Researcher: The target is a sensory transduction regulator from Micromonosporaceae.

Target sequence: MRAEWRTLCAADDMRVRGKRITVSFANERSHDVQVLDEGDSYLLTAVVAEADDLDPGQDAARAAWRRNRHSSLVGFRIDEEGRLIAQAWTPKDGLTPEAFHTLVRTVAREADRYEFWLTGSDDR

Starting minibinder: QFTAQLKMIKIGNAVKFFPENSASKESYELAAEKGDEFLKENGDHPAKKTFQKALDKLKEEIKKLQ

In silico complex, binder last:
């Protein structure tokens, strides 16, 4: 269902701008999820932390690996720019609005939670 | 369909999240077995071809792990 992935975002907590979905939470918090079209599938990504926000002495890659062992809808990785990325993948064929909403919300929520933990514990 | 789609996504994400850490070869082989099992049980799923392609790629990566 290639032409209408924007229609899959028809929900009160989502606003689409280009390839980006802004997911809104309570108390005016939000997180952006980027949609990358890979042809037969979508890759959904959200930035959890920029490289400058990660302590060079911390092993962010090992922490991401530990989270990935949970077999969740969302995985974490360090990208080429050193950013901590929350990521999910889905084939396009058979994708329903319900599955897409769940996936987008999960990516946004997990990225926001992880970002909160990183900034909260580092700044106190 | 919804539940089957989410199960497929979870398996695919497990495959894609070990690029930098050598998780044991056994864990990748388990993910491949789960993927094969999913396709066997859901052989008429609309995303079968796309999932099979991802699963085949995982199996090629497993061959490189030793």
């Amino acid at each position: 269902m290639r032409a209408e992935w924007r229609t899959l975002c028809a929900a009160d907590d989502m606003r689409v701008r280009g390839k980006r979905i802004t997911v809104s939470f309570a108390n005016e918090r939000s997180h952006d999820v980027q949609v990358l079209d890979e042809g037969d599938s979508y890759l959904l990504t959200a930035v959890v932390a920029e490289a400058d926000d990660l302590d060079p002495g911390q092993d962010a890659a090992r922490a991401a690996w530990r989270r990935n062992r949970h077999s969740s809808l969302v995985g974490f990785r360090i990208d080429e720019e050193g950013r901590l990325i929350a990521q999910a993948w889905t084939p396009k064929d058979g994708l329903t609005p319900e599955a897409f909403h769940t996936l987008v919300r999960t990516v946004a929520r997990e990225a926001d939670r992880y970002e909160f933990w990183l900034t909260g514990s580092d700044d106190r | 369909q919804f539940t089957a789609q989410l199960k497929m996504i979870k398996i695919g994400n497990a495959v894609k999240f070990f690029p930098e850490n050598s998780a044991s070869k056994e864990s990748y082989e388990l993910a491949a077995e789960k993927g094969d099992e999913f396709l066997k049980e859901n052989g008429d799923h609309p995303a079968k071809k796309t999932f099979q392609k991802a699963l085949d790629k995982l199996k090629e990566e497993i061959k490189k792990l030793q």

Modeller: All the structures and binding changes here are computed predictions, not experimental observations.

Researcher: What does E20Q, in a binder loop, do?

Modeller: The modelled interface is essentially unchanged. E20 has no stable partner, and Q20 only grazes the target's R77, while binder K10 picks up target S71. The negative charge seems dispensable, and the starting design remains the running best.

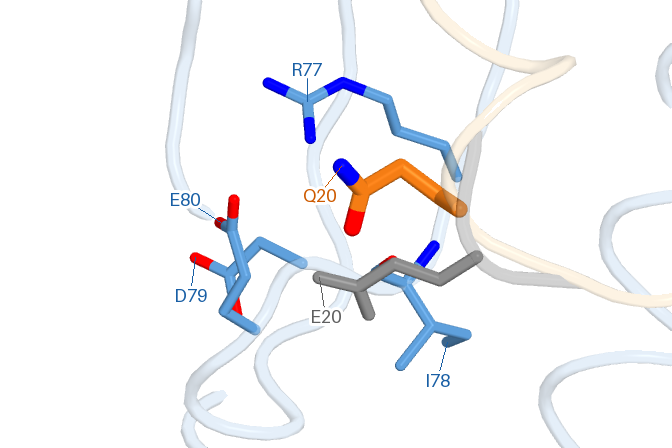
E20Q near target R77, I78, D79 and E80, with the old side chain gray, the new one orange and target residues blue. In every panel, a dashed line is a polar contact in that particular model; only those that persist from model to model count as bonds in the text.

Researcher: How about F2L in the first helix with T50A in the third?

Modeller: That candidate is a poorer predicted binder. F2 lies against the target's helical E98, A99 and T102, and T50 against its D40, W89 and P91. Both replacements are smaller and may lose packing, but the candidate cannot be placed reliably, and neither mutation can be blamed alone.

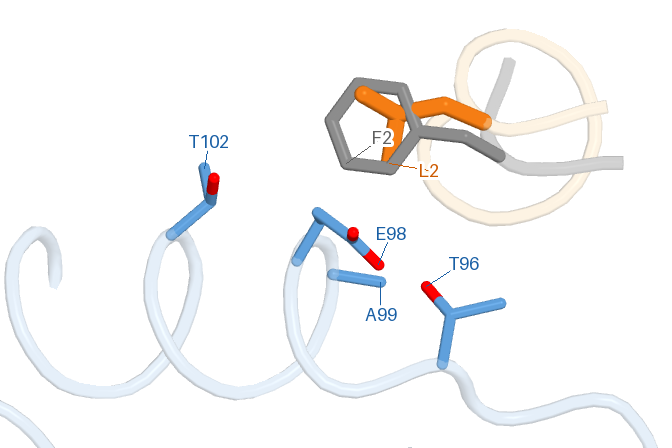
F2L beside target T96, E98, A99 and T102.

Researcher: And E20M?

Modeller: Predicted binding holds level. Unlike the glutamate, methionine rests against target R77, and binder N13 gains contact with target A88. The extra packing brings no evident benefit, so E20 stays.

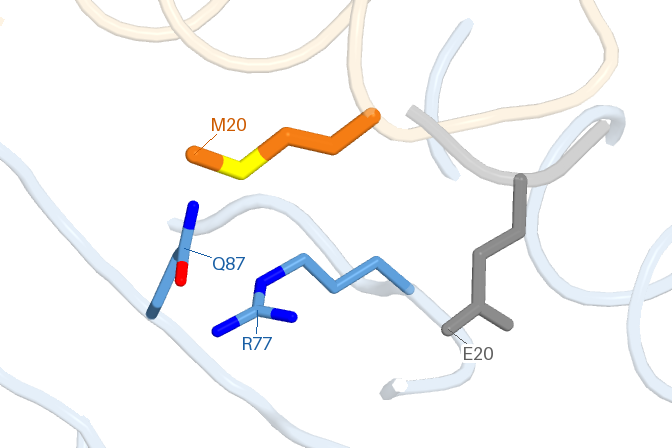
E20M with target R77 and Q87.

Researcher: What happens with F17I, in the first helix?

Modeller: The modelled interface neither improves nor deteriorates. F17 touches target Q87, whereas I17 touches G75, and binder N13 loses its hydrogen bond to the backbone of target L73. An aromatic ring appears optional here, but the mutation is not adopted.

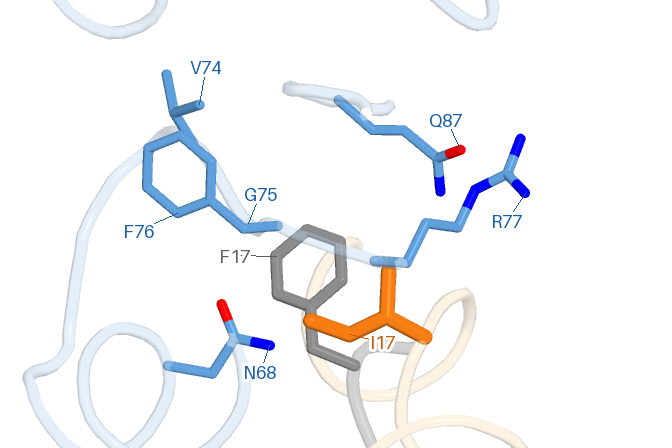
F17I among target N68, V74, G75, F76, R77 and Q87.

Researcher: Does K10F, in the same helix, change anything?

Modeller: The modelled interface deteriorates. K10 lies along the target's loop residues S72 and L73. A rigid ring may fit there less easily than a flexible, polar-tipped chain, though there is no dependable pose to confirm that.

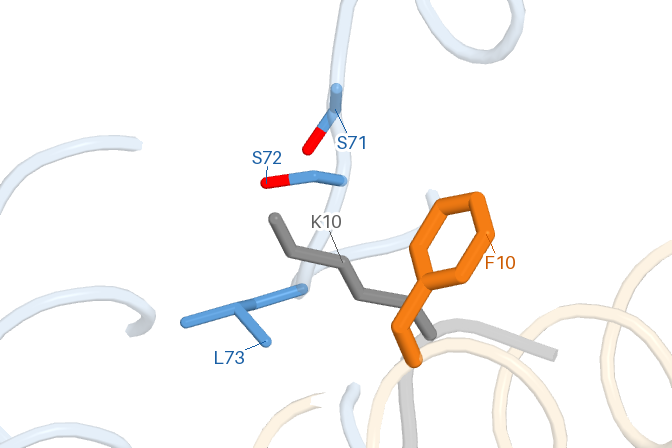
K10F next to target S71, S72 and L73.

Researcher: What about F17Q together with T50K?

Modeller: This is a much poorer predicted binder, with no trustworthy placement. A polar amide replaces the ring that meets target Q87, and a long, charged chain replaces the compact threonine beside target D40, W89 and P91. Either could be responsible.

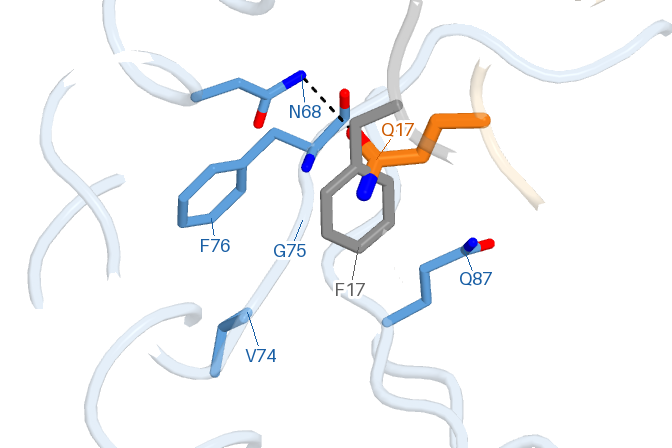
F17Q with target N68, V74, G75, F76 and Q87.

Researcher: And A47L, in the loop before the third helix?

Modeller: The modelled interface deteriorates sharply. A47 nestles against target P91 and D93. The candidate's pose is uncertain, but a plausible explanation is that this close approach leaves room for a methyl group and too little for leucine.

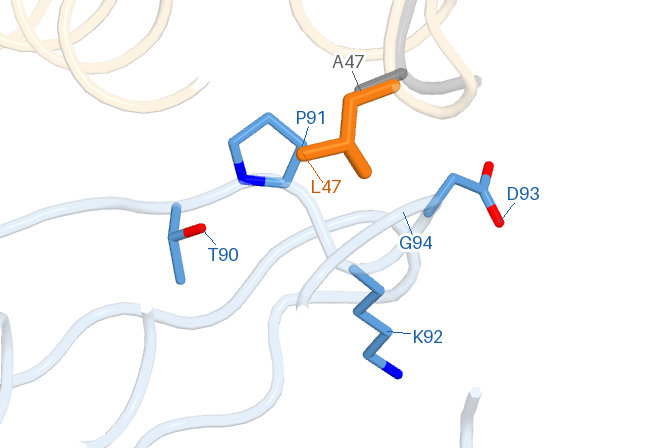
A47L laid onto the earlier design's pose, by target T90, P91, K92, D93 and G94.

Researcher: How does K10Q fare?

Modeller: It is about as good a predicted binder as the running best. Glutamine keeps lysine's contact with target S72 and gives up L73. Given the phenylalanine result, flexibility or polarity may matter more than charge here.

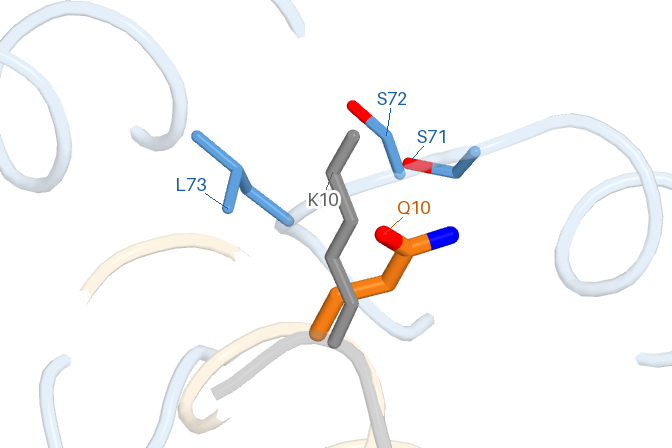
K10Q alongside target S71, S72 and L73.

Researcher: What if K10R is combined with the loop mutation N21M?

Modeller: The modelled interface shows no real change. Arginine preserves the contacts with target S72 and L73. Where N21 just brushes target W65, M21 reaches A64, F76 and R77. The pair makes no net gain and is set aside.

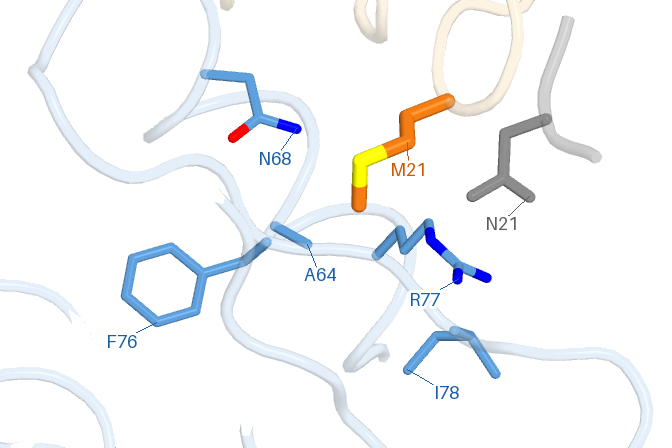
N21M with target A64, N68, F76, R77 and I78.

Researcher: What about F17M with A54D, in the third helix?

Modeller: The result is a far poorer predicted binder whose position cannot be trusted. F17 normally meets target Q87, and A54 sits against target W89. Putting a carboxylate against tryptophan could be costly if it sheds water without finding a partner, but the methionine's effect is not separated out.

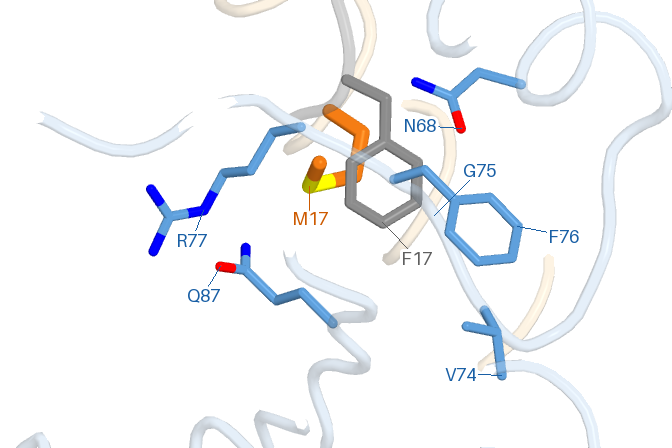
F17M near target N68, V74, G75, F76, R77 and Q87.

Researcher: And A54N alone?

Modeller: Predicted binding stays much the same. Asparagine makes only glancing contact with target W89, where alanine sits snugly, and binder L6 gains target A99. A neutral amide is tolerated, but the starting design is still the running best.

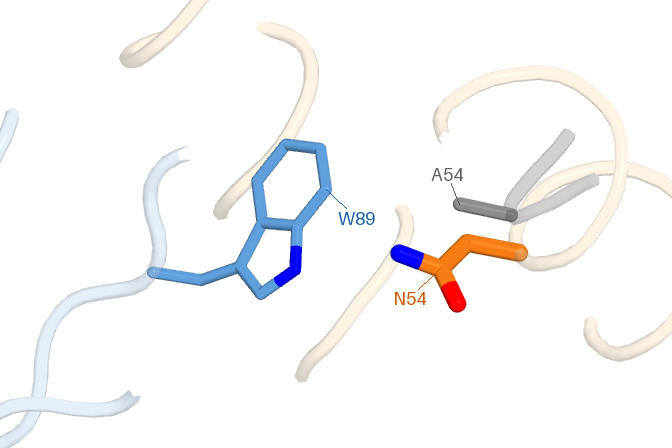
A54N beside target W89.

Researcher: What do F2V and N21V do together?

Modeller: They leave the modelled interface about level. V2 retains target E98 but no longer reaches A99 or T102, and position 21 trades a faint touch on target W65 for one on A61. Unless the mutations offset each other, the ring at position 2 is not essential.

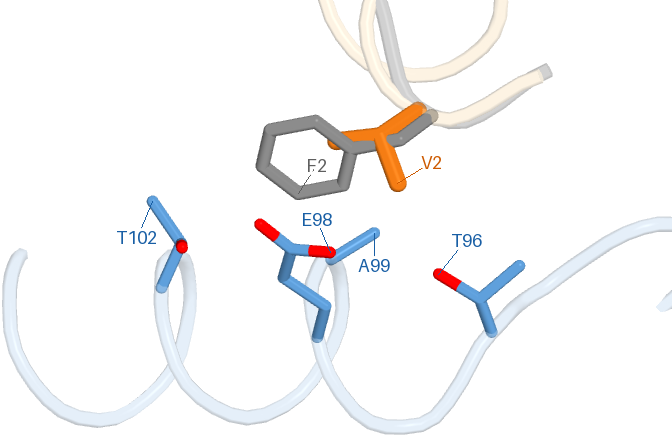
F2V with target T96, E98, A99 and T102.

Researcher: How about Q5R with L6M, both in the first helix?

Modeller: The modelled interface improves greatly, and this becomes the running best. Q5 merely rests against target L95. R5 keeps that contact and hydrogen-bonds to target T90 and the backbone of P91, D93 and G94. Arginine's long reach and broad donor group suit such a cluster of oxygens. Position 6 shifts from target T102 to the hydrophobic L73 and A99. Meanwhile, binder N13 loses its bond to target L73's backbone, and binder A47 leaves target D93. The arginine network is an appealing explanation, but the credit belongs to the pair.

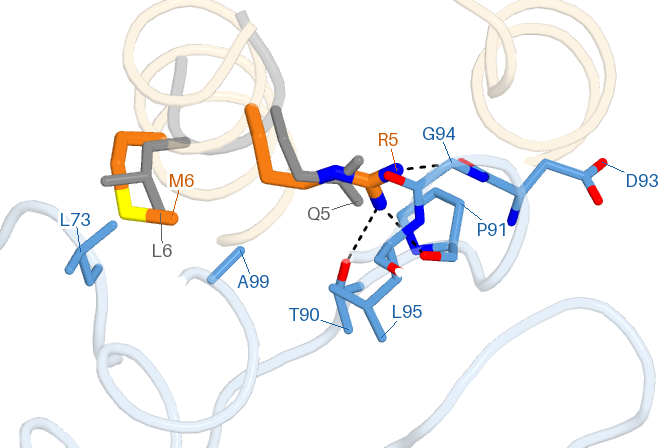
Q5R and L6M among target L73, T90, P91, D93, G94, L95 and A99.

Researcher: What does the loop mutation A23L do on that background?

Modeller: It gives a better predicted binder and is carried forward. Alanine scarcely reaches target W65, while leucine lies against N68 and R69, presumably covering their nonpolar portions. Binder N21 gains a backbone hydrogen bond to target N68. Binder N13 now bonds to the backbone of target L73 and Q87 and lets go of V74's, so a wider resettling may contribute.

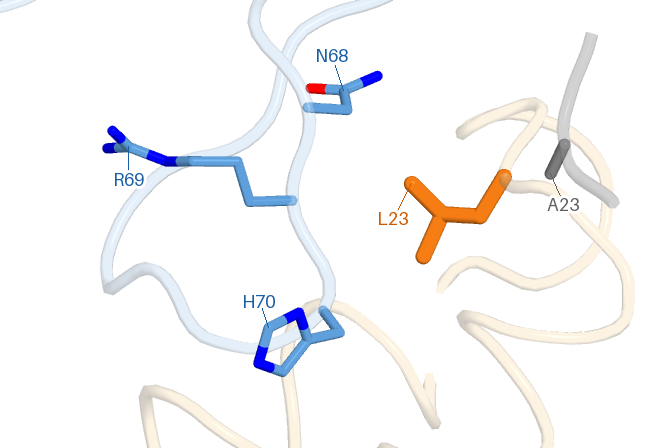
A23L with target N68, R69 and H70.

Researcher: How does E20Q behave in this setting?

Modeller: Again the modelled interface is about the same. E20 now touches target R77 and makes a backbone hydrogen bond to target W65. Q20 keeps only the R77 contact, at no apparent cost, and the running best stands.

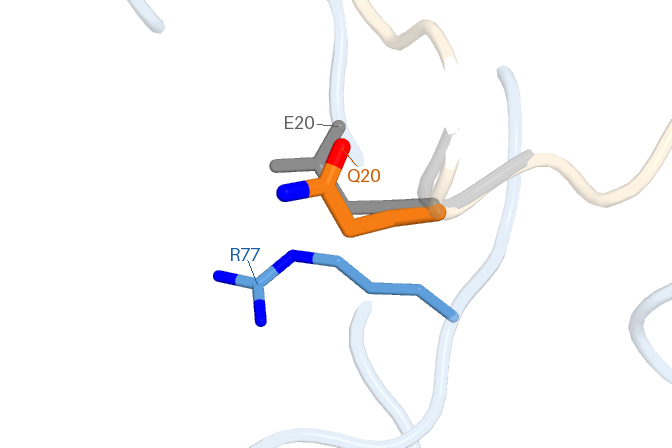
E20Q beside target R77.

Researcher: And S22R, in the same loop?

Modeller: The modelled interface improves, so R22 joins the running best. Serine and arginine both touch target W65, so the partners alone do not explain the gain. Arginine could cover more of the ring or form a cation–π interaction, but that is an inference.

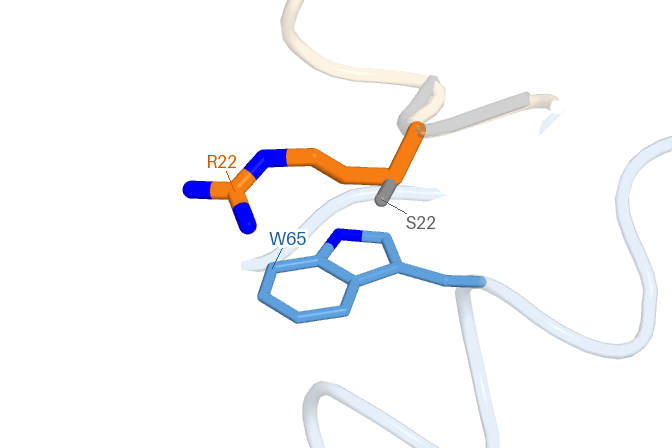
S22R next to target W65.

Researcher: What about G12D, in the first helix?

Modeller: That makes a much poorer predicted binder. Glycine hardly touches target W89, whereas aspartate presses against it. Binder K10 loses target S71 and its backbone bond with S72, and binder N13's backbone partner switches from target L73 to S72. New contacts of binder M6 with target L103 and binder F17 with target N68 do not compensate. A charged group beside the tryptophan probably disturbs how the helix sits.

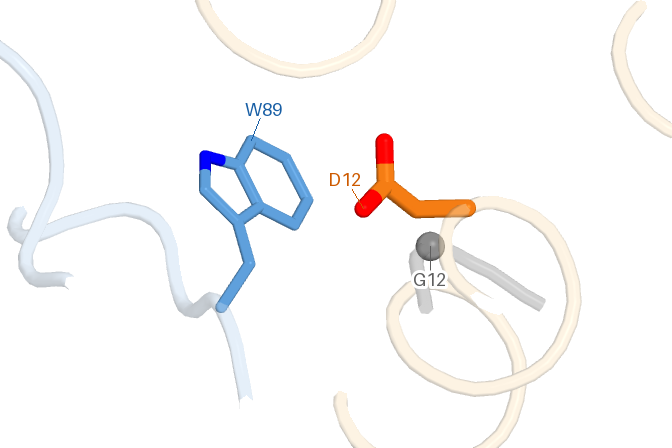
G12D by target W89.

Researcher: And A54G?

Modeller: The modelled interface deteriorates severely. Glycine loses alanine's contact with target W89, and binder N13 loses its contact with target V74 and its bond to G75's backbone. Since asparagine is tolerated earlier with little W89 contact, glycine's tendency to loosen a helix may matter as well as the missing methyl.

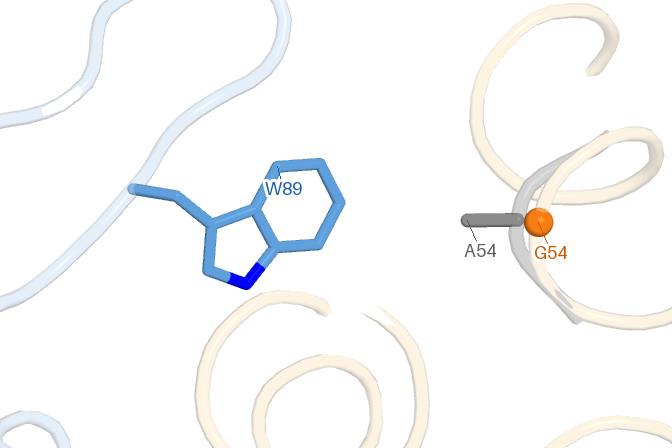
A54G near target W89.

Researcher: Which design comes out best overall?

Modeller: The one carrying Q5R, L6M, S22R and A23L. It is a far better predicted binder than the start, with a confidently modelled interface.

Final sequence: QFTARMKMIKIGNAVKFFPENRLSKESYELAAEKGDEFLKENGDHPAKKTFQKALDKLKEEIKKLQ

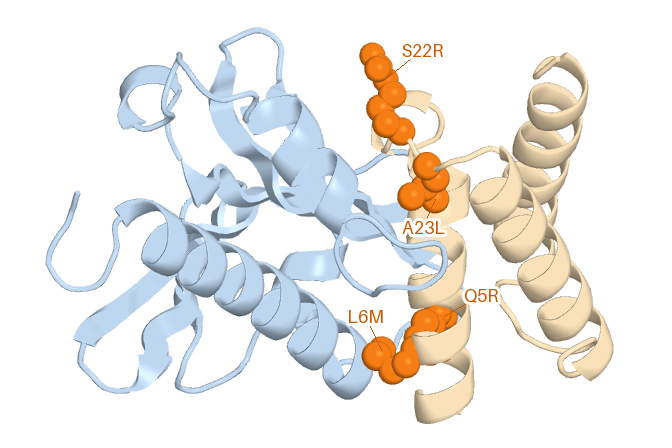
The final complex, with the target pale blue, the binder pale orange and the side chains that differ from the start as orange spheres.

Researcher: What does this target want from a binder?

Modeller: The predictions favor a first helix that combines hydrogen bonding with hydrophobic packing. Binder R5 engages the target's T90–L95 stretch, while its companion M6 and nearby I9 cover target L73. N13 bonds to the target backbone, K16 forms a salt bridge with target E38, and F2 meets the target helix around A99. Position 10 accepts flexible polar chains, and position 17 accepts phenylalanine or isoleucine.

Target W89 is surrounded by binder K16, F17, F51 and A54, with glycine preferred over aspartate at neighbouring position 12. Binder A47 and T50 lie against target P91, where compact residues look safest. In the binder loop, the predictions favor arginine at 22 against target W65 and leucine at 23 against target N68 and R69, while position 20 is permissive.

They disfavor an aromatic ring at 10, bulk at 47, glycine at 54 and aspartate at 12. Aspartate at 54, glutamine or methionine at 17, alanine or lysine at 50 and leucine at 2 remain uncertain, because each appears only in a pair with poorer predicted binding.